Mutating a nanobody against a SAM domain-containing protein

Target, a SAM domain-containing protein from Clupeocephala: MLVLRPGEAFTVYHTSPTLSSLSKPVVLWTQQDVCKWLKKHCPHNYLTYVEAFSHHAITGRALLRLNGEKLERMGIVQETLRQEVLQQVLQLQVREEVRNLQLLSRSE

Starting nanobody: QVQLQESGGGLVQAGGSLRLSCTTSGFTSGLVIDSWFRQAPGEEREFVGAINAGNGNTDYADSVKGRFTISRDNAKNTFYLQMNSLKTEDTAVYYCARFSRRRDGRVSPVWGQGTQVTVSS

Predicted complex (target, then binder):
Amino acid sequence: MLVLRPGEAFTVYHTSPTLSSLSKPVVLWTQQDVCKWLKKHCPHNYLTYVEAFSHHAITGRALLRLNGEKLERMGIVQETLRQEVLQQVLQLQVREEVRNLQLLSRSE
Amino acid sequence: QVQLQESGGGLVQAGGSLRLSCTTSGFTSGLVIDSWFRQAPGEEREFVGAINAGNGNTDYADSVKGRFTISRDNAKNTFYLQMNSLKTEDTAVYYCARFSRRRDGRVSPVWGQGTQVTVSS
């Protein structure tokens, strides 16, 4: 959610630009969105990840399909680094599944 | 095949507390996220919160943040929902679920059978 009209500006203002840009469905994420997500969730090893992900043009669609073999082929050779990213991808996939359920549900 | 069973539901007065348990049995290989959902009569099932078993990170629905807490006890193969400051709108059947990645890369849950929580005014 970007900077919006006055009625929505306060909600967006309370979220960081990084968090706002990452609220959309993951399948719509650009490479830049993926990098923002990496910085937020994997900050300790961010430079290693961003180099590999940028080189391989990883978008949101590709992020959701990553596995250990793909991460290794991208140059992330340490198992612990691969597992860190895969745990975050699992969290992201669960959040997307919850979003789909909430969009179908008449909560409120 | 993993199986989940909730326990700890019941009747409680508004402002009170209740702790739900979800006992898991069977195997789930790989990374998992354990979660709670609830369903009030006439409503669709609603997300309550989740915990990432690998790193301990939690996430909660806005309606329960600050009141509900998810925790795990790996030795007992159990995860919990601590519900404090309960409100009548928290009345629902509460379900636990475990999300894991399938071979095709999709994530899907296994559900428990549900436990009733009723909050009286």
């Amino acid at each position: 959610m970007l900077v919006l009209r006055p009625g929505e500006a306060f909600t967006v203002y309370h979220t960081s630009p990084t968090l706002s840009s990452l609220s959309k469905p993951v399948v719509l994420w650009t490479q830049q969105d993926v990098c923002k997500w990496l910085k937020k969730h994997c900050p300790h090893n961010y430079l290693t990840y961003v180099e590999a992900f940028s080189h391989h043009a990883i978008t949101g669609r590709a992020l959701l399909r990553l596995n250990g073999e793909k991460l290794e082929r991208m140059g992330i050779v340490q198992e612990t680094l691969r597992q860190e990213v895969l745990q975050q991808v699992l969290q992201l996939q669960v959040r997307e599944e919850v979003r789909n359920l909430q969009l179908l549900s008449r909560s409120e | 095949q993993v199986q989940l069973q909730e326990s700890g539901g019941g009747l409680v007065q508004a402002g009170g507390s209740l702790r739900l348990s979800c006992t898991t049995s069977g195997f789930t290989s790989g990374l998992v996220i354990d979660s709670w959902f609830r369903q009030a009569p006439g409503e669709e099932r609603e997300f309550v919160g989740a915990i990432n078993a690998g790193n301990g990170n939690t996430d909660y629905a806005d309606s329960v943040k600050g009141r509900f807490t998810i925790s795990r006890d790996n030795a007992k193969n159990t995860f919990y929902l601590q519900m404090n400051s309960l409100k009548t709108e928290d009345t629902a059947v509460y379900y636990c679920a475990r999300f894991s990645r399938r071979r095709d890369g999709r994530v899907s849950p296994v559900w428990g059978q549900g436990t009733q929580v009723t909050v009286s005014s």

All structures and binding outcomes here were computed, not measured.

1. The binder received asparagine in place of Leu31 and histidine in place of Ile33 in CDR1, plus leucine in place of Gly54 in CDR2. Leu31 had rested on target Leu86 and Gln87, Ile33 had covered target Leu90, Gln91 and Val94, and Gly54 had grazed Gln87. Carrying these mutations, the binder was predicted to attach about as firmly, so the starting design remained the parent. In a shifted pose, binder Asn31 hydrogen-bonded to the target's Leu86 backbone, while binder Asn52 lost its hydrogen bonds. Gains and losses may have cancelled.

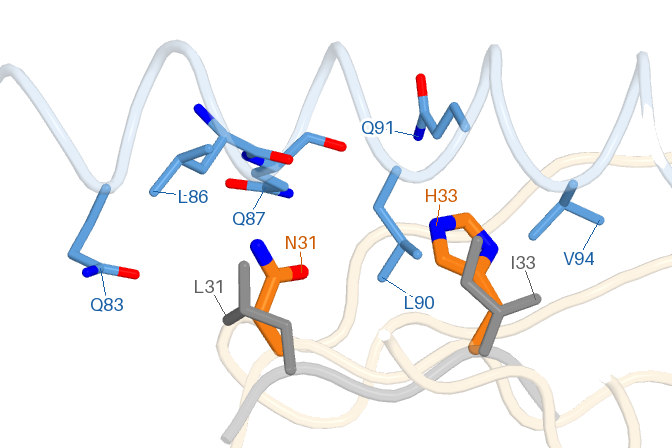
Histidine in place of Ile33 and asparagine in place of Leu31 (old side chains gray, new orange), with target Leu86, Gln87, Leu90 and Val94 (blue). In every panel, a dashed line is a polar contact in that particular model; the text goes by what most predictions agree on, which may be fewer bonds.

2. This mutant had isoleucine in place of Leu31 and tyrosine in place of both Ile33 and Phe99, a CDR3 residue lying against target Val94 and Glu97. Introducing them lowered predicted affinity. No reliable pose emerged, though the tyrosines may have crowded the surface around Val94.

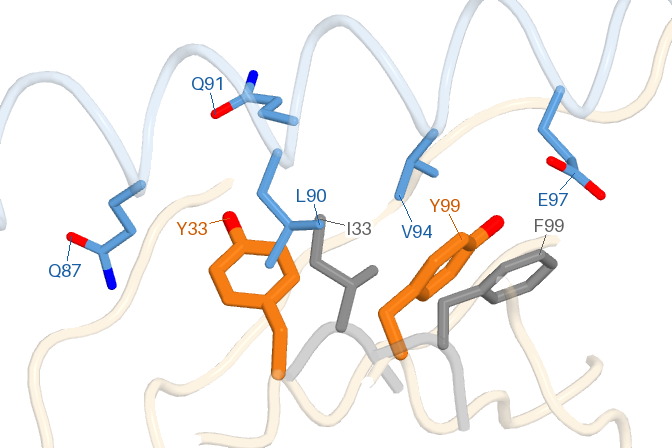
Tyrosine in place of Ile33 and Phe99, with target Leu90, Val94 and Glu97.

3. Asparagine went in place of Gly54, which had just reached target Gln87. Under this mutation, modelled binding was worse. The pose was uncertain, but the CDR2 loop may depend on glycine's backbone freedom.

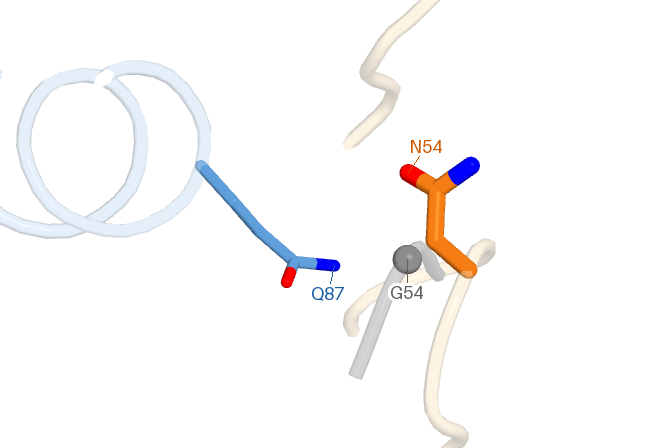
Asparagine in place of Gly54, with target Gln87.

4. Serine in place of Gly54 accompanied glutamine in place of Val107, a CDR3 residue resting on target Leu90 and Gln93. The model suggested that the pair hindered recognition of the target. It found no dependable pose, and losing either glycine's flexibility or valine's nonpolar contact could have been responsible.

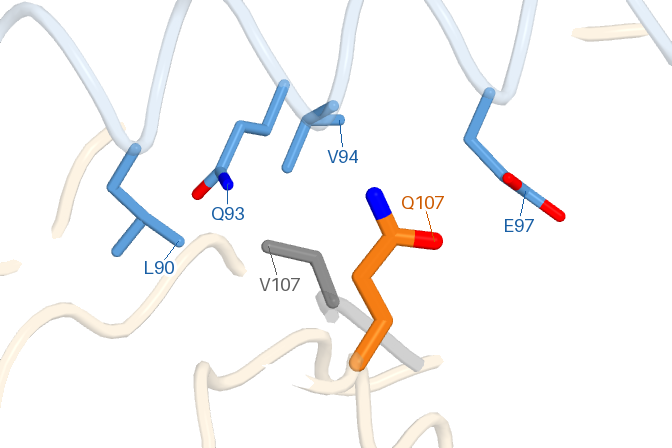
Glutamine in place of Val107, laid onto the parent's pose, with target Leu90 and Gln93.

5. Modelled next was lysine in place of Arg106, a CDR3 residue without lasting target contact, and it appeared to enhance binding. This mutant became the parent. Lysine kept the positive charge and likewise made no steady contact, so the contacts did not explain the gain.

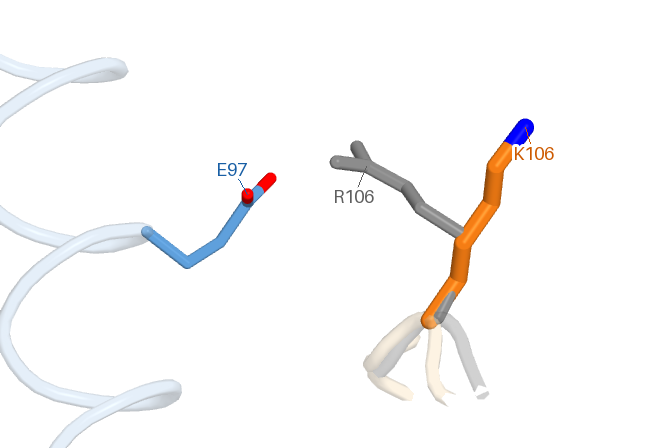
Lysine in place of Arg106, with target Glu97.

6. Histidine went in place of Asn52, which had hydrogen-bonded from CDR2 to the backbone of target Gln87. The predicted outcome was a binder far looser than the parent. Its placement was unresolved, but a bulkier ring may not reproduce the small amide's bonding geometry.

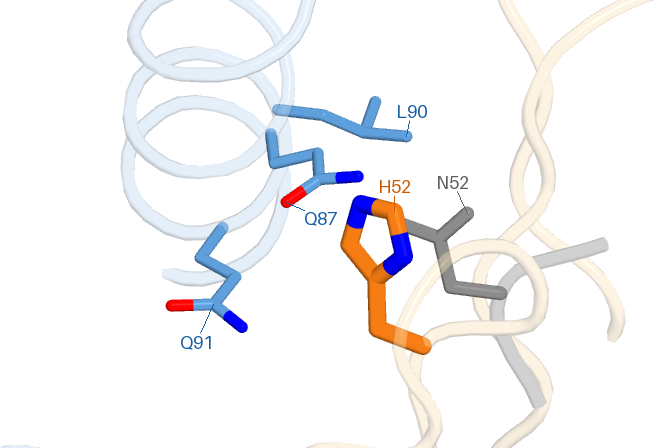
Histidine in place of Asn52, with target Gln87, Leu90 and Gln91.

7. Threonine went in place of Arg101 in CDR3. The arginine had hydrogen-bonded to target Gln93 and the backbone of Leu64 and Leu66, while lying against Leu90 and Gln93. Carrying threonine, the binder was expected to attach far less firmly. No trustworthy pose resulted, and threonine was probably too short to bridge these two stretches of the target.

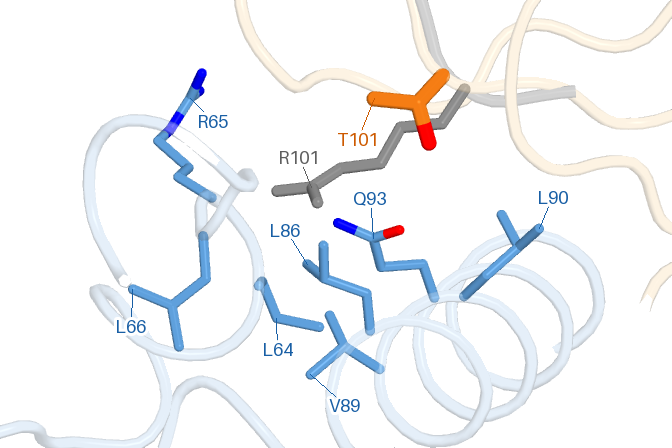
Threonine in place of Arg101, with target Leu64, Leu66, Leu90 and Gln93.

8. This mutant combined histidine in place of Asn52, isoleucine in place of Arg101 and leucine in place of Asn55, a CDR2 residue brushing target Gln87 and Gln88. Introducing them sharply lowered computed affinity. The pose was again unsettled. Isoleucine's side chain cannot donate arginine's hydrogen bonds, although His52 alone had already been costly.

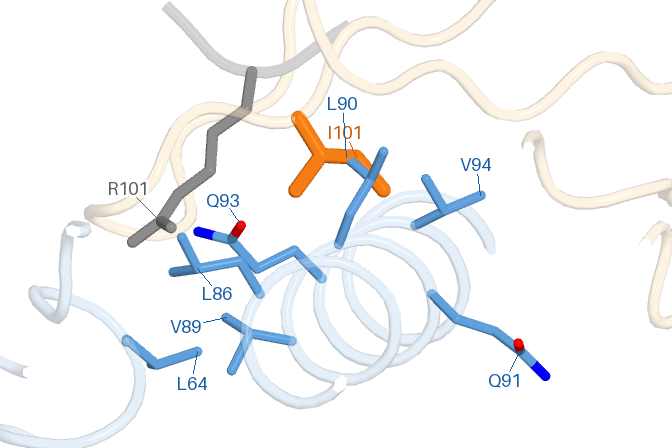
Isoleucine in place of Arg101, laid onto the parent's pose, with target Leu64, Leu90 and Gln93.

9. Tyrosine went in place of Val32 in CDR1 and glycine in place of Ser100 in CDR3, where both old residues had only skimmed target Leu90. Under these mutations, predicted binding was essentially unaffected, and the parent was kept. Tyr32 still only grazed Leu90 and Gly100 made no steady contact, suggesting peripheral positions, though two CDR3 hydrogen bonds to the target disappeared.

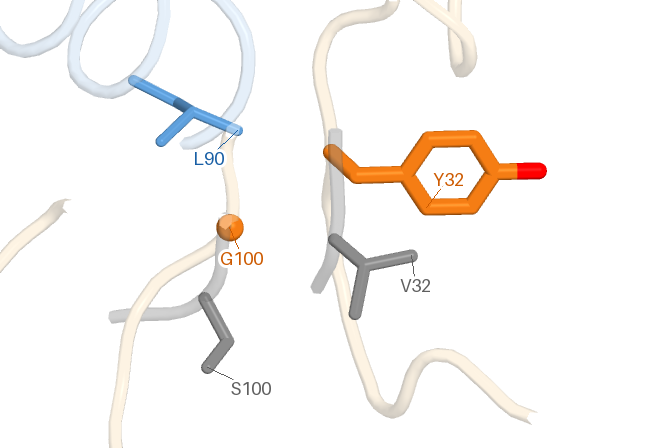
Tyrosine in place of Val32 and glycine in place of Ser100, with target Leu90.

10. CDR3 received serine in place of Arg103, which had lacked steady contact, and leucine in place of Val107, which had touched target Leu90 and Gln93. The model suggested that these greatly enhanced recognition, and the mutant became the parent. Leu107 lay against target Gln93, Val94 and Glu97, Ser103 brushed target Asn67, and binder Arg101 added contact with target Val89. Leucine's longer reach plausibly suited the helix, but the mutations came together.

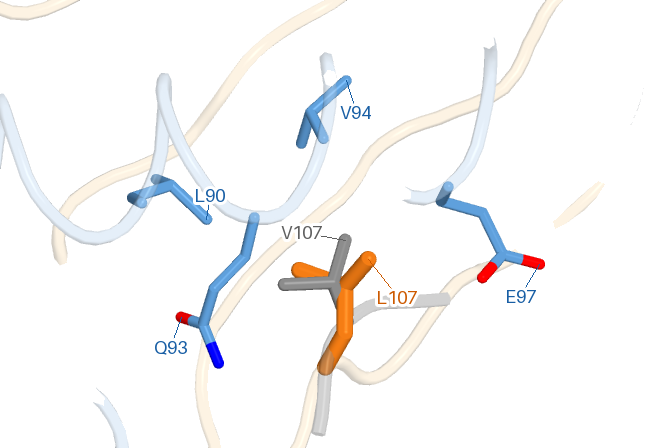
Leucine in place of Val107, with target Leu90, Gln93, Val94 and Glu97.

11. Modelled here were tryptophan in place of Ile33, methionine in place of Asn52 and glutamine in place of Arg101. Ile33 and Asn52 had both contacted target Gln91, while Arg101 had bridged target Leu64 and Gln93. The combination appeared to impair predicted binding severely. The pose shifted, with Trp33 on target Val94 and Val98, and Met52 touching Gln91 without a hydrogen bond. Gln101 still bonded to target Leu66 and Gln93 but lost the Leu64 bond and arginine's packing. Any of these changes could have contributed.

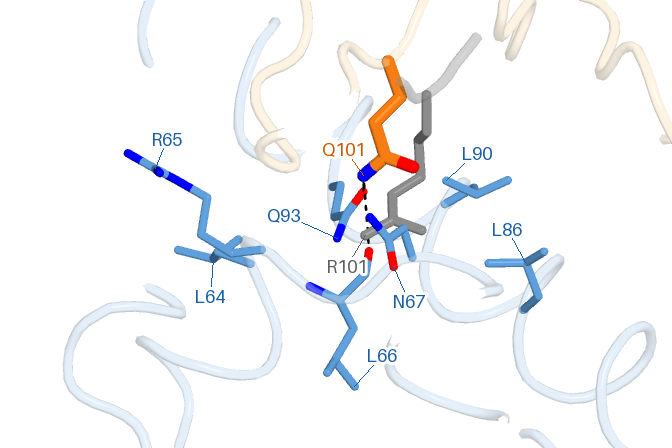
Glutamine in place of Arg101, with target Leu64, Leu66 and Gln93.

12. Glutamate went in place of both Asp104, which had grazed target Arg65, and Leu107, which had covered target Gln93, Val94 and Glu97. The computed result was a binder far looser than the parent. The pose moved, and neither glutamate held a contact. Position 107 probably suffered from lost nonpolar packing and repulsion by target Glu97.

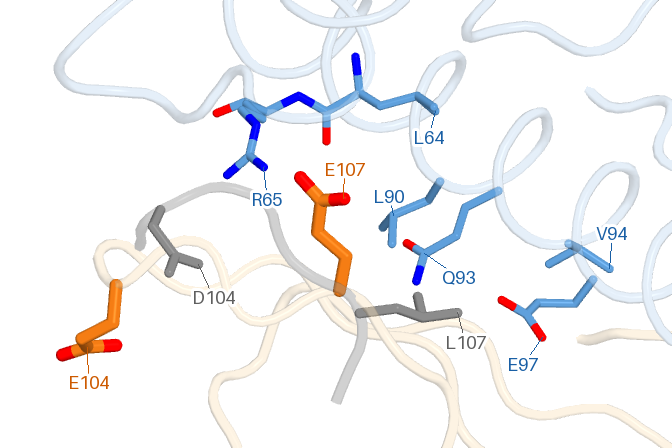
Glutamate in place of Leu107 and Asp104, with target Arg65, Val94 and Glu97.

13. Arginine went in place of Ser103, which had brushed target Asn67, and glycine in place of both Asp104 and Leu107. Carrying these, the binder was predicted to attach far less firmly. No clear pose formed. The glycines may have loosened CDR3 while removing leucine's contact with the helix.

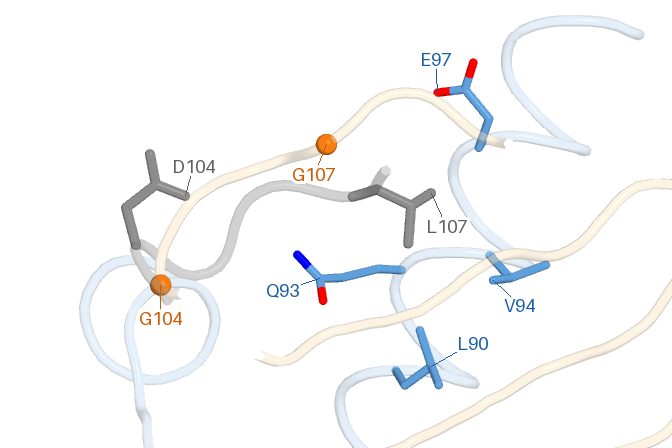
Glycine in place of Leu107 and Asp104, laid onto the parent's pose, with target Gln93, Val94 and Glu97.

14. CDR3 received isoleucine in place of both Ser100 and Pro109, and arginine in place of Lys106. Only Ser100 had touched the target, faintly, at Leu90. Introducing the three raised predicted affinity, making this mutant the parent. Of the new residues, only Ile109 reached the target, grazing Glu97. Elsewhere, binder Asn52 gained a hydrogen bond to target Gln87, and binder Asn55 and Asn57 to target Gln91, while binder Leu31 left Gln87. The benefit may therefore have been indirect, through how the loops were seated.

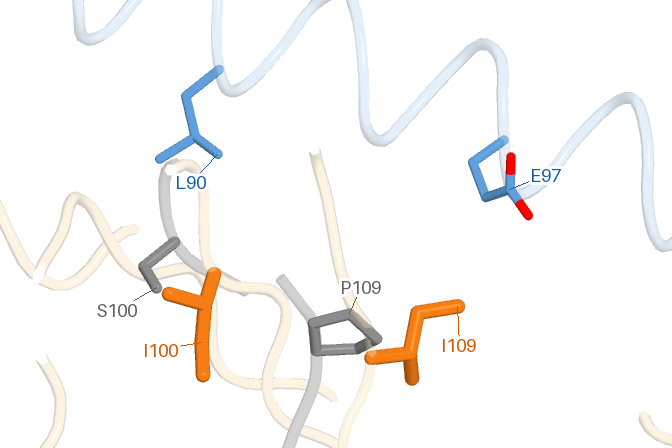
Isoleucine in place of Pro109 and Ser100, with target Leu90 and Glu97.

15. This mutant had glutamine in place of Asn57, serine in place of Phe99 and arginine in place of Leu107. Asn57 had bonded to target Gln91, and the other two had pressed on target Val94. Under these mutations, modelled binding was far worse. The pose was indeterminate, but two polar replacements probably suited the nonpolar Val94 poorly.

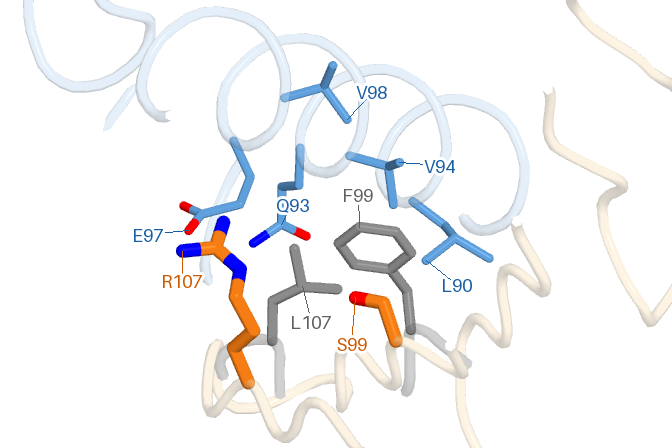
Arginine in place of Leu107 and serine in place of Phe99, laid onto the parent's pose, with target Gln93, Val94 and Glu97.

16. Threonine went in place of Asn55, a hydrogen-bond partner of target Gln91, and alanine in place of Leu107, which had sat on target Gln93 and Val94. The model suggested that these strongly hindered recognition. No reliable pose emerged, and both smaller side chains may have fallen short of their partners.

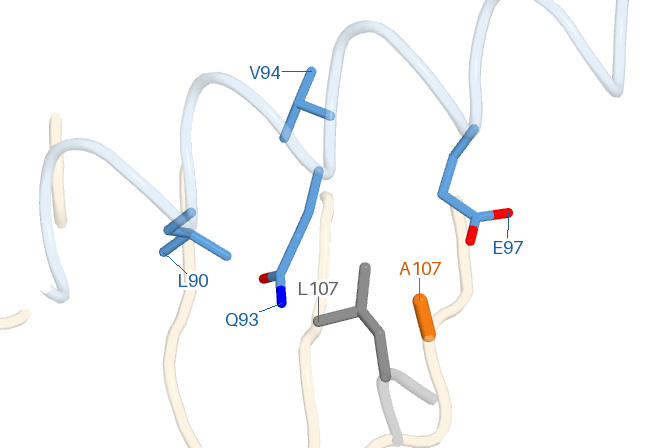
Alanine in place of Leu107, with target Gln93 and Val94.

17. Modelled in this case were valine in place of Ile33, which had covered target Leu90, Gln91 and Val94, and glycine in place of Asn55, which had bonded to Gln91. They appeared to impair predicted binding. Val33 kept Leu90 and Val94 but lost Gln91, Gly55 made no steady contact, and binder Asn52 lost both hydrogen bonds. Thinning the network around target Gln91 was the likely cost.

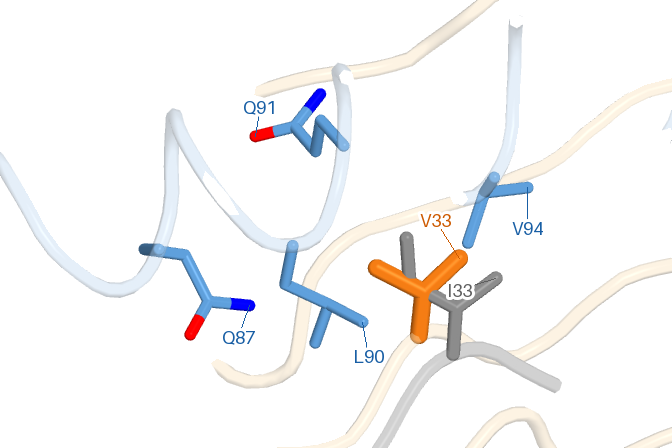
Valine in place of Ile33, with target Leu90, Gln91 and Val94.

18. Arginine went in place of Ser103, whose backbone now hydrogen-bonded to target Asn67. The prediction was a binder on par with the parent, which was retained. Arg103 kept that bond, leaned on Asn67 and formed a salt bridge with target Glu69, perhaps too exposed to water to add much. This neutral reversal pointed to Leu107 as the likelier source of the tenth mutant's gain.

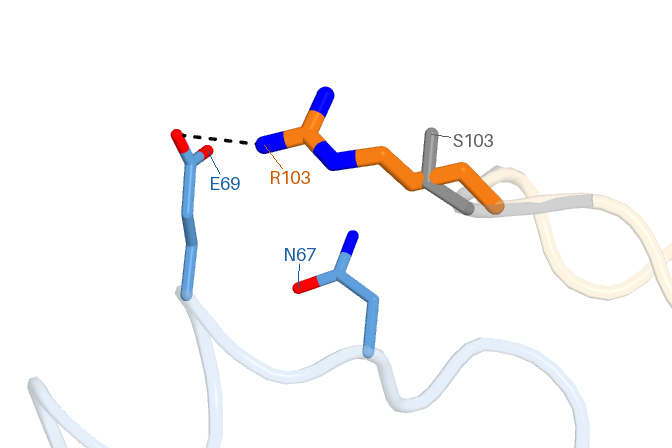
Arginine in place of Ser103, with target Asn67 and Glu69.

The best design was the fourteenth mutant, predicted to bind far better than the start. It carried isoleucine in place of Ser100 and Pro109, serine in place of Arg103 and leucine in place of Val107, with Arg106 restored.

Final sequence: QVQLQESGGGLVQAGGSLRLSCTTSGFTSGLVIDSWFRQAPGEEREFVGAINAGNGNTDYADSVKGRFTISRDNAKNTFYLQMNSLKTEDTAVYYCARFIRRSDGRLSIVWGQGTQVTVSS

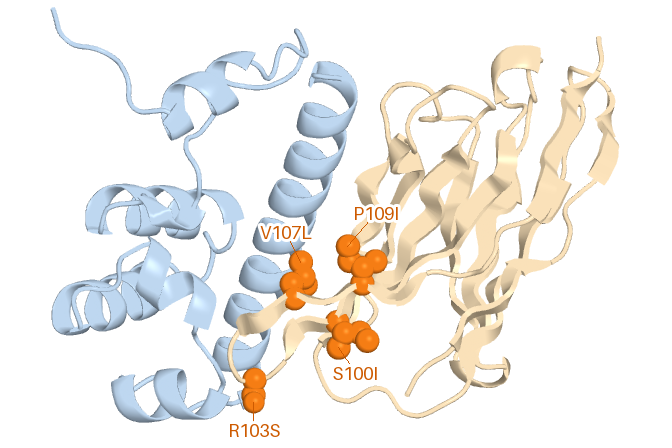
The final complex, with the target pale blue, the binder pale orange and side chains that differ from the start as orange spheres.

The predictions favored nonpolar cover for the target helix around Leu90 and Val94, supplied by binder Ile33, Phe99 and Leu107. They also favored small amides at binder positions 52, 55 and 57 to hydrogen-bond with target Gln91, and a long arginine at 101 to link target Gln93 with the backbone of Leu64 and Leu66. Binder position 103 accepted serine or arginine alike. The clearest mutations to avoid, each tested alone, were histidine at 52, asparagine at 54 and threonine at 101. Polar, charged or tiny residues at 107, and tyrosine or tryptophan at 33, also fared poorly, though always alongside other mutations.